Side-chain requirements for a minibinder against ribosomal protein uL23

The chosen site on uL23, a large ribosomal subunit protein from a Chloroflexota bacterium, mixes nonpolar side chains with charged groups and exposed backbone. A binder must cover the nonpolar surface without depriving the polar groups of the hydrogen bonds that water would supply. All structures and effects described here come from computed comparisons, not measurement.

The target sequence is: MSRSAAEVILGPVISEKSYAQSQLRKYTFRVAPDASKPEIARAIEEHYEAQGVKVESVNTLHVRGKDKRLGMRGAPGRTKNWKKAVVTLAEGQNLPDLFGSL

The starting design, a helical minibinder of 80 residues, is: DKEEEKRYRRTLLFLERQFDEMLRQLRENKKSPKKYEFLKKIMRQQINNYKKRVKNSKKFNEELKRKLINKVERYKKLVQ

In silico complex, binder last:
Amino acid sequence: MSRSAAEVILGPVISEKSYAQSQLRKYTFRVAPDASKPEIARAIEEHYEAQGVKVESVNTLHVRGKDKRLGMRGAPGRTKNWKKAVVTLAEGQNLPDLFGSL
Amino acid sequence: DKEEEKRYRRTLLFLERQFDEMLRQLRENKKSPKKYEFLKKIMRQQINNYKKRVKNSKKFNEELKRKLINKVERYKKLVQ
């Protein structure tokens, strides 16, 4: 039924925008492309269980891969598409870091 | 003891996944000096926060904490 948090949450998305959003309890992650909003919420709550994290909402969007040269002859290509999730935590909660439960 | 080791392995796997993704983002932006320096700054901040949490953790014995700290220190050197 459920897969591990490490299979769902693939890594943080770090930018000036996402960093600023973290001050509003919004955290941005690259997630498995087939991950659902409930699955993402569960993965975050499970992985940060020691901090008592509760997810208020999850917003997802599909991100189109970037154009670039992927072949040896410089043929046009594209990086893989991926899914971005913006996870909003309940009031009064924050993630202490992006590396998970201790 | 066996549960503690299992917990350590899960923690290590997740840490490696997250940090490898941050490194990938860093490499993608090496030709953008402003973004590159911002990413390094945030990565260093996150590493330092994590080290403090490892030191204060009650879920690992001192040996496993030391292993986690050593791993994190290697990552820290990669973003210096």

Its first helix lies along the target's N-terminal region, while its second reaches from target I14 and Y19 to the target's C-terminal tail. Each trial is compared with the parent, the best design up to that point. Residues belong to the binder unless marked as the target's.

In trial 1, Q18M+Q46H+Y50F seems to hurt predicted binding. Q18 in the first helix hydrogen-bonds to the backbone of target I9, and Q46 in the second to that of target L98. M18 and H46 still pack against the target but make neither bond. F50 adds a backbone hydrogen bond to target D97, which apparently does not compensate. The starting design remains the parent.

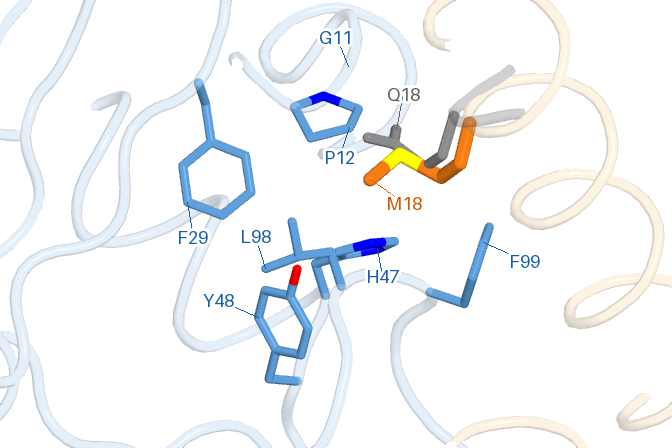
Q18M near target G11, P12 and F99, with the old side chain gray, the new one orange and target residues blue. Dashes in these pictures mark polar contacts in a single prediction; the text follows the consensus of the predictions, so the two can differ.

In trial 2, the Y50F+S57N substitutions reduce predicted affinity. Without its hydroxyl, residue 50 keeps target F99 and L102 but loses contact with target D97. Loop position 57 only grazes the target as either serine or asparagine, so the tyrosine is the likelier source of the difference.

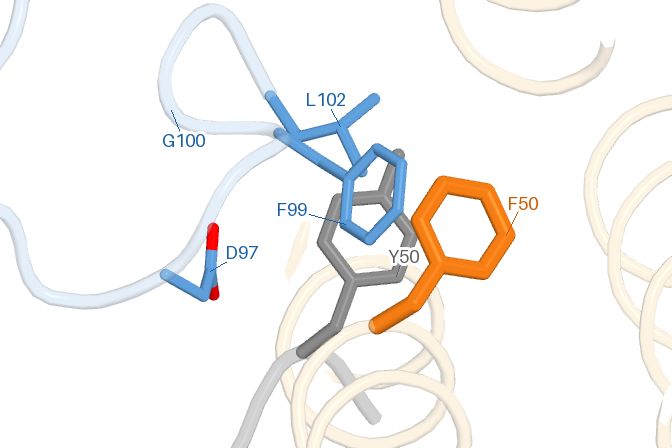
Y50F beside target D97, F99 and L102.

Following I42D+N49Y in trial 3, the target is expected to be bound far worse than by the parent, and no reliable complex emerges. I42, in the second helix, rests on target I14 and Y19, where aspartate would bring a charge against nonpolar surface. That is a plausible cause, although a bulky tyrosine at position 49, on the fringe of target P96 and D97, may also contribute.

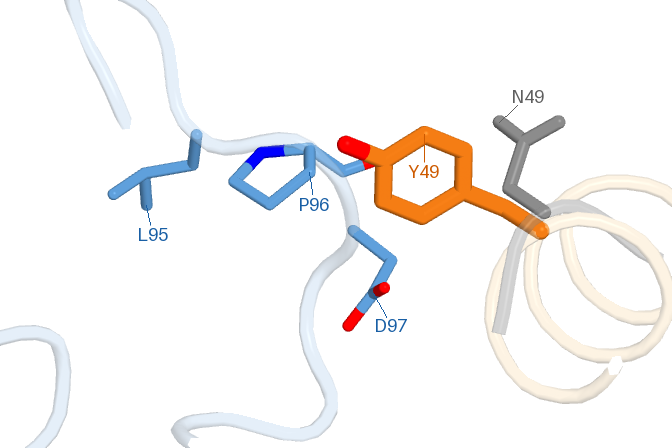
N49Y near target P96 and D97, with the variant laid onto the earlier design's pose.

In trial 4, F14A+R53V seems to hurt predicted binding severely, leaving the binder's placement uncertain. F14, in the first helix, fills a patch formed by target A5, A6, I9, H47, F99 and G100, which a methyl group could hardly cover. R53, in the second, forms a salt bridge with target D97 and a hydrogen bond to the backbone of target G100. Valine can supply neither.

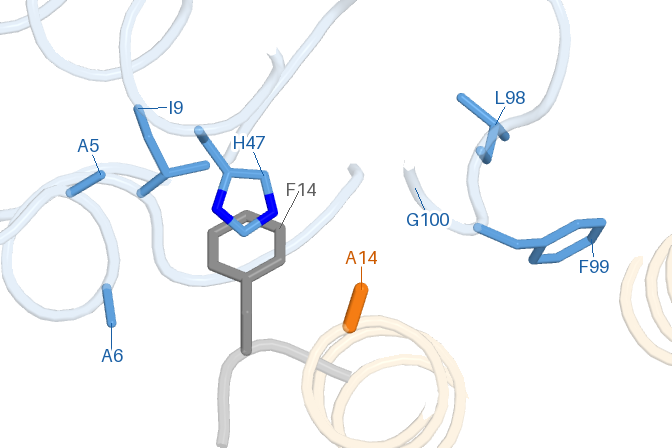
F14A among target A5, A6, I9, H47 and F99.

The Q25L+Y50R+F60A substitutions of trial 5 greatly reduce predicted affinity, with no dependable binding geometry. Leucine cannot reproduce the hydrogen bonds from Q25 to the backbone of target P12 and I14. The other changes remove aromatic rings that lie against target L102, and one puts a charge beside target F99. Any of these could be responsible.

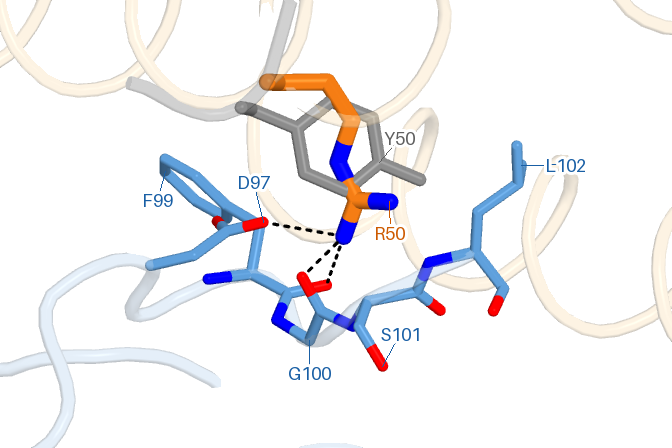
Y50R near target D97, F99 and L102.

Following Q18R+F19L+Y50R in trial 6, modelled binding is far worse than the parent's, and the complex is again poorly defined. All three original residues touch target F99. Two arginines and a smaller leucine probably make a poor surround for this ring, and the longer R18 may be unable to reach the backbone of target I9 as glutamine does.

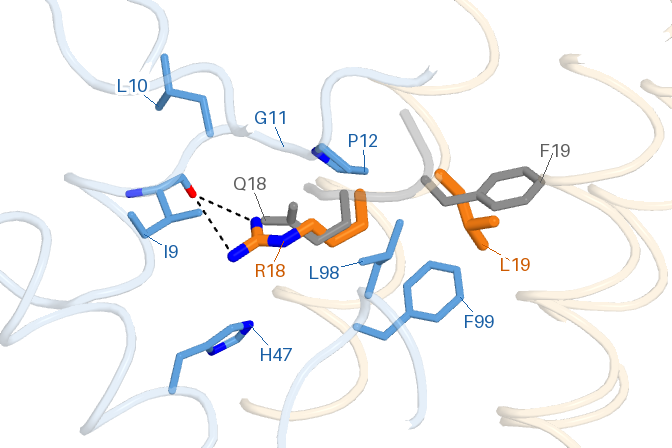
Q18R and F19L near target I9, P12 and F99.

In trial 7, R24Y+R53M seems to hurt binding in the prediction. Tyrosine removes a possible repulsion between R24 and target R30 but finds no lasting contact of its own. The binder shifts, and M53 lies against target Y48 and Q51, without the salt bridge to target D97. Losing that charge pair may outweigh any relief at position 24.

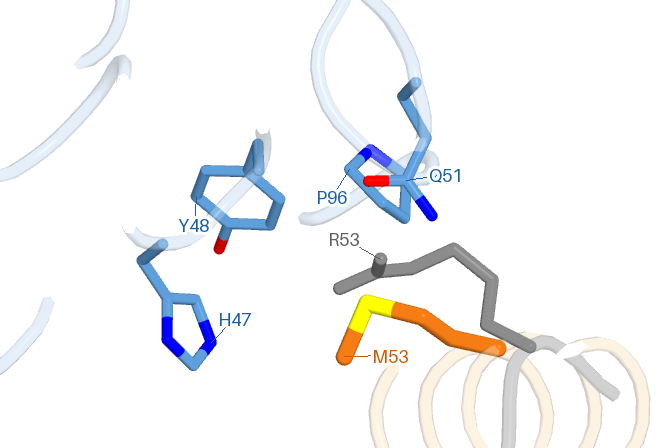
R53M near target Y48, Q51 and P96, with the old binder laid onto the new pose.

The Y50F+R53S substitutions in trial 8 lower the expected affinity. Both positions give up target D97, and the short serine retains only a contact with target L102. Although N49 now touches that aspartate, a neutral amide is presumably a poor replacement for an opposite charge.

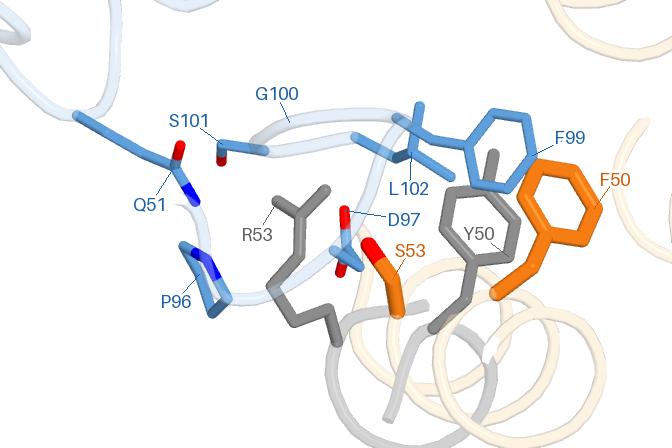
R53S and Y50F near target D97, F99 and L102.

Following R24H+N49Q+F60Y in trial 9, the target is predicted to be bound less well than by the parent. H24 has no persistent partner, Q49 stays at the margin of target P96 and D97, and Y60 lies on target L102 as phenylalanine does. K59 even gains a hydrogen bond to the backbone of target L102. These contacts do not explain the decline.

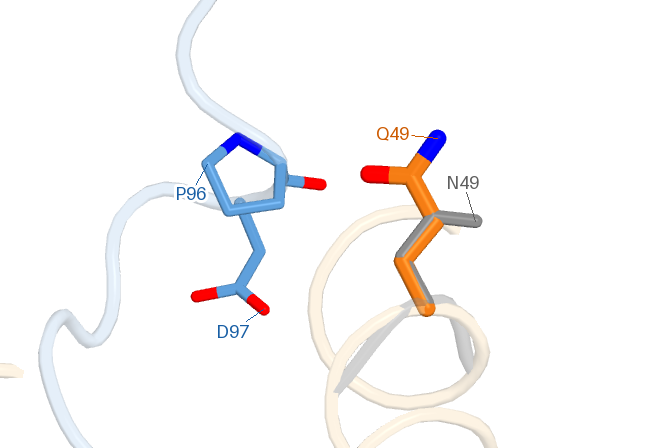
N49Q beside target P96 and D97.

In trial 10, F14A+R53L seems to hurt predicted binding badly, and no credible complex forms. As in trial 4, the ring at position 14 and the charge at position 53 disappear together. Because the variants carrying M53 or S53 keep F14 and still dock, the missing ring is the likelier reason for the collapse.

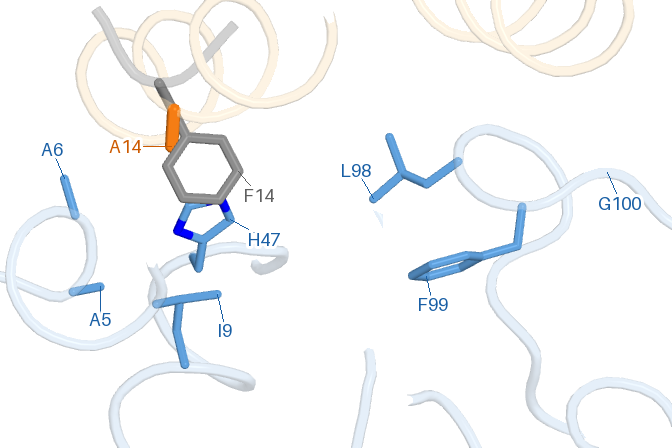
F14A facing target A5, A6, I9 and H47.

The R17Q+L68F substitutions of trial 11 are roughly neutral with respect to predicted affinity. In the first helix, Q17 preserves the arginine's hydrogen bond to the backbone of target A6, though not its packing on target L10. Position 68, in the third helix, scarcely reaches the target in either form. The hydrogen bond may therefore matter more than the charge at position 17. Neither change is retained.

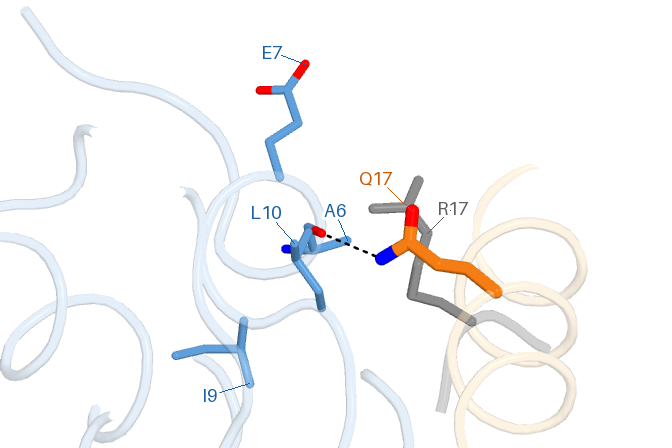
R17Q near target A6 and L10.

Following L39I+Q46F+K59V in trial 12, the target is expected to be bound better than by the parent. I39, in the second helix, keeps the contact with target I14, which F38 now also touches. F46 covers target D97 and L98 without the glutamine's backbone hydrogen bond, and loop residue V59 no longer holds target L102. Closer nonpolar packing around target I14 and L98 could explain the gain, but no substitution is isolated. This variant becomes the parent.

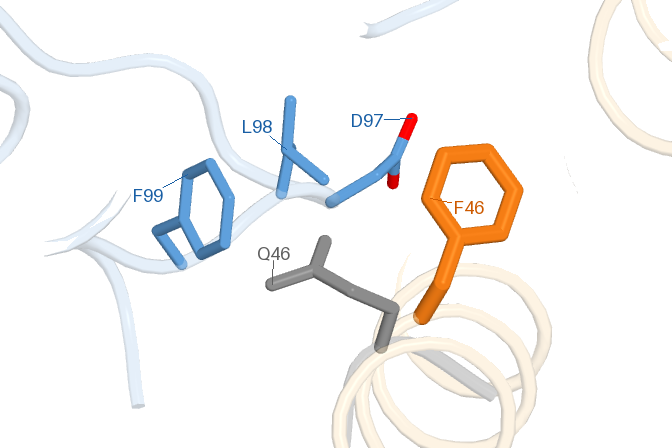
Q46F against target D97, L98 and F99.

In trial 13, Q18M+F46H+Y50F seems to hurt predicted binding. The binder shifts, and M18 trades the hydrogen bond to target I9 for packing along target I9 to G11 and on target L98. H46 touches only target L98, while F50 moves from target D97 to target F99 and L102. As in trial 1, new nonpolar contacts apparently fail to repay the lost polar ones, and the parent stands.

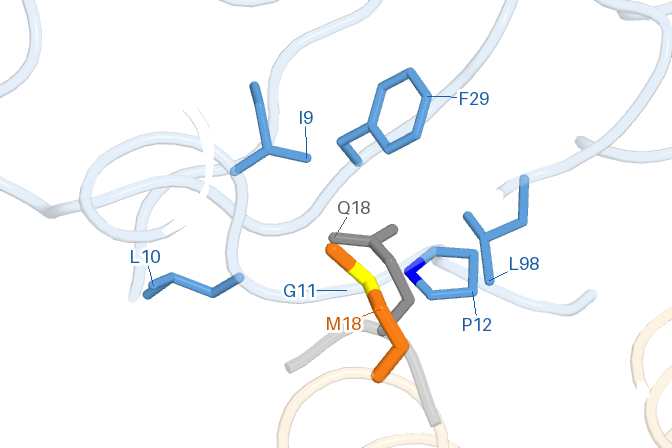
Q18M near target I9, L10, G11 and L98.

The L15A+F46H substitutions in trial 14 enhance predicted affinity. By this stage position 15, in the first helix, has no regular target contact, and H46 keeps target L98 while releasing target D97. Y50 also leaves that aspartate, so the contacts offer no clear reason for the gain. Histidine is nevertheless acceptable here, which points to Q18M or Y50F as the liability in trials 1 and 13. Both substitutions are carried forward into the new parent.

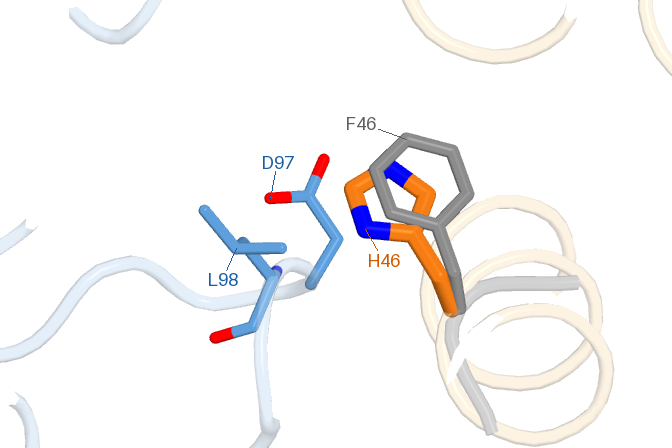
F46H beside target D97 and L98.

Following Q18M+I39A in trial 15, modelled binding is worse than that of the parent. M18 again gains nonpolar neighbors but cannot hydrogen-bond to the backbone of target I9, although R17 takes up such a bond. A39 is almost out of reach of target I14. Either loss could account for the result, and the parent is kept.

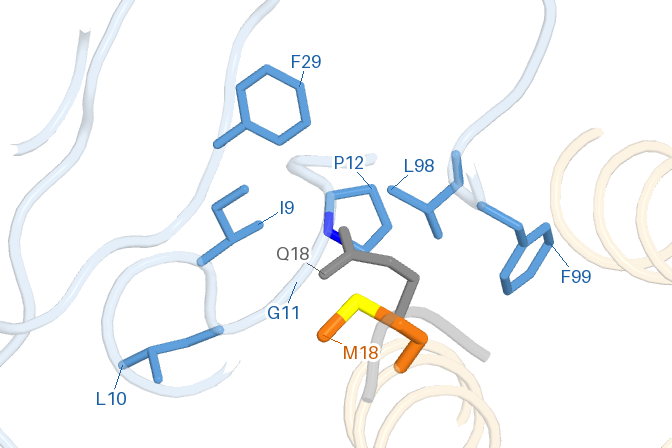
Q18M near target L10, G11, L98 and F99.

In trial 16, R10K+F14V seems to hurt predicted binding greatly. Position 10 makes no sustained contact with either side chain. V14 reaches target H47 but not target A5 or A6, and both the contact of L13 with target A6 and the backbone bond made by Q18 disappear. The small, branched valine probably leaves this part of the first helix poorly seated.

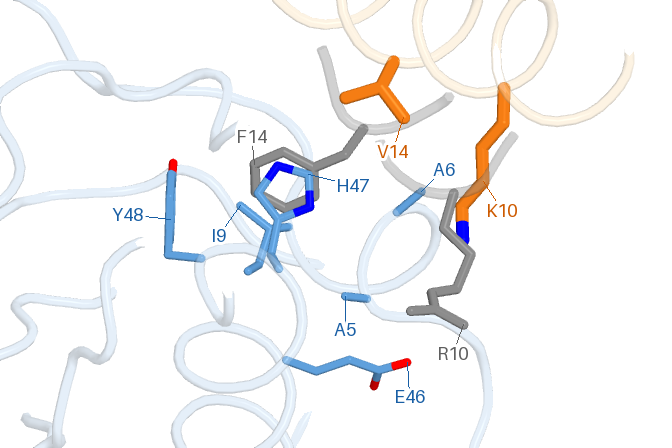
F14V and R10K near target A5, A6 and H47.

The F14H+F38Y substitutions of trial 17 reduce the expected affinity. Y38, in the second helix, keeps the phenylalanine's contacts with target I14, S15 and E16. H14 holds target A6 and H47 but loses target A5, and Q18 again loses its hydrogen bond. The decline is milder than with valine, suggesting that a polar ring partly replaces phenylalanine. The parent is unchanged.

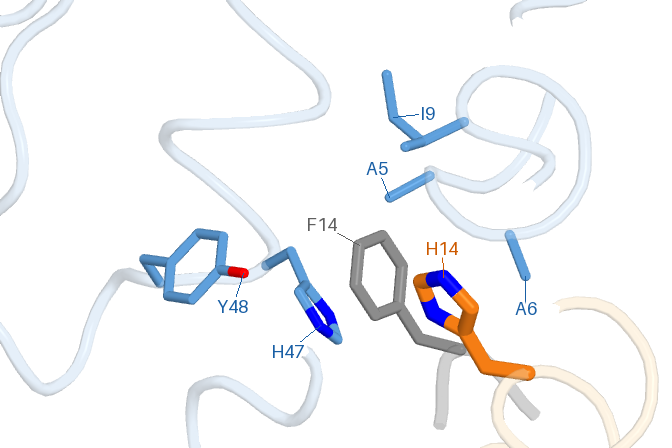
F14H near target A5, A6 and H47.

The best design overall is that of trial 14, which carries L15A+L39I+Q46H+K59V relative to the start. It is predicted to bind far better than the starting design, with a confidently modelled interface.

Its sequence is: DKEEEKRYRRTLLFAERQFDEMLRQLRENKKSPKKYEFIKKIMRQHINNYKKRVKNSKVFNEELKRKLINKVERYKKLVQ

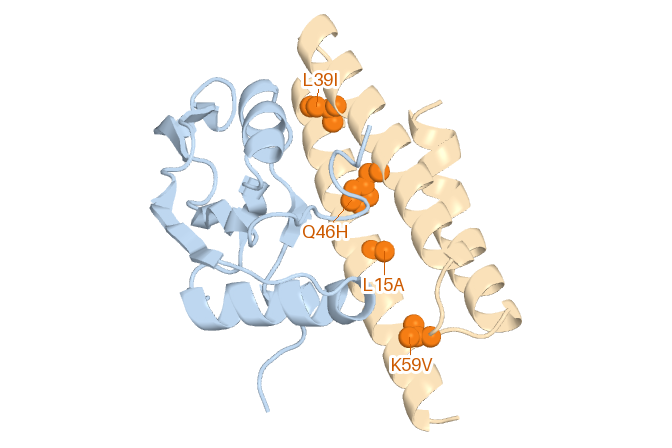
The whole final complex, with the target pale blue, the binder pale orange and the side chains that differ from the start as orange spheres.

Since every trial combines substitutions, the preferences of single positions remain inferences. The predictions favor a large nonpolar ring at position 14, against target A5, A6 and H47, and hydrophobic side chains at positions 22, 38, 39 and 42 around target I14. They favor hydrogen-bonding side chains along the target's exposed backbone: arginine or glutamine at 17, and glutamine at 18 and 25. Charges are paired at the edges, E21 with target R30 and R53 with target D97, although E21 is never varied. Beside target L98, the improved designs carry a ring at position 46, most recently histidine.

The predictions disfavor shrinking F14, exchanging Q18 for methionine or arginine, removing the charge of R53, and probably placing an acid at position 42. Tyrosine is also best kept at position 50, since every variant replacing it fares worse, even though it makes no steady contact in the final complex. Overall, the favored binder covers the target's nonpolar patches while keeping polar partners for its backbone and charges.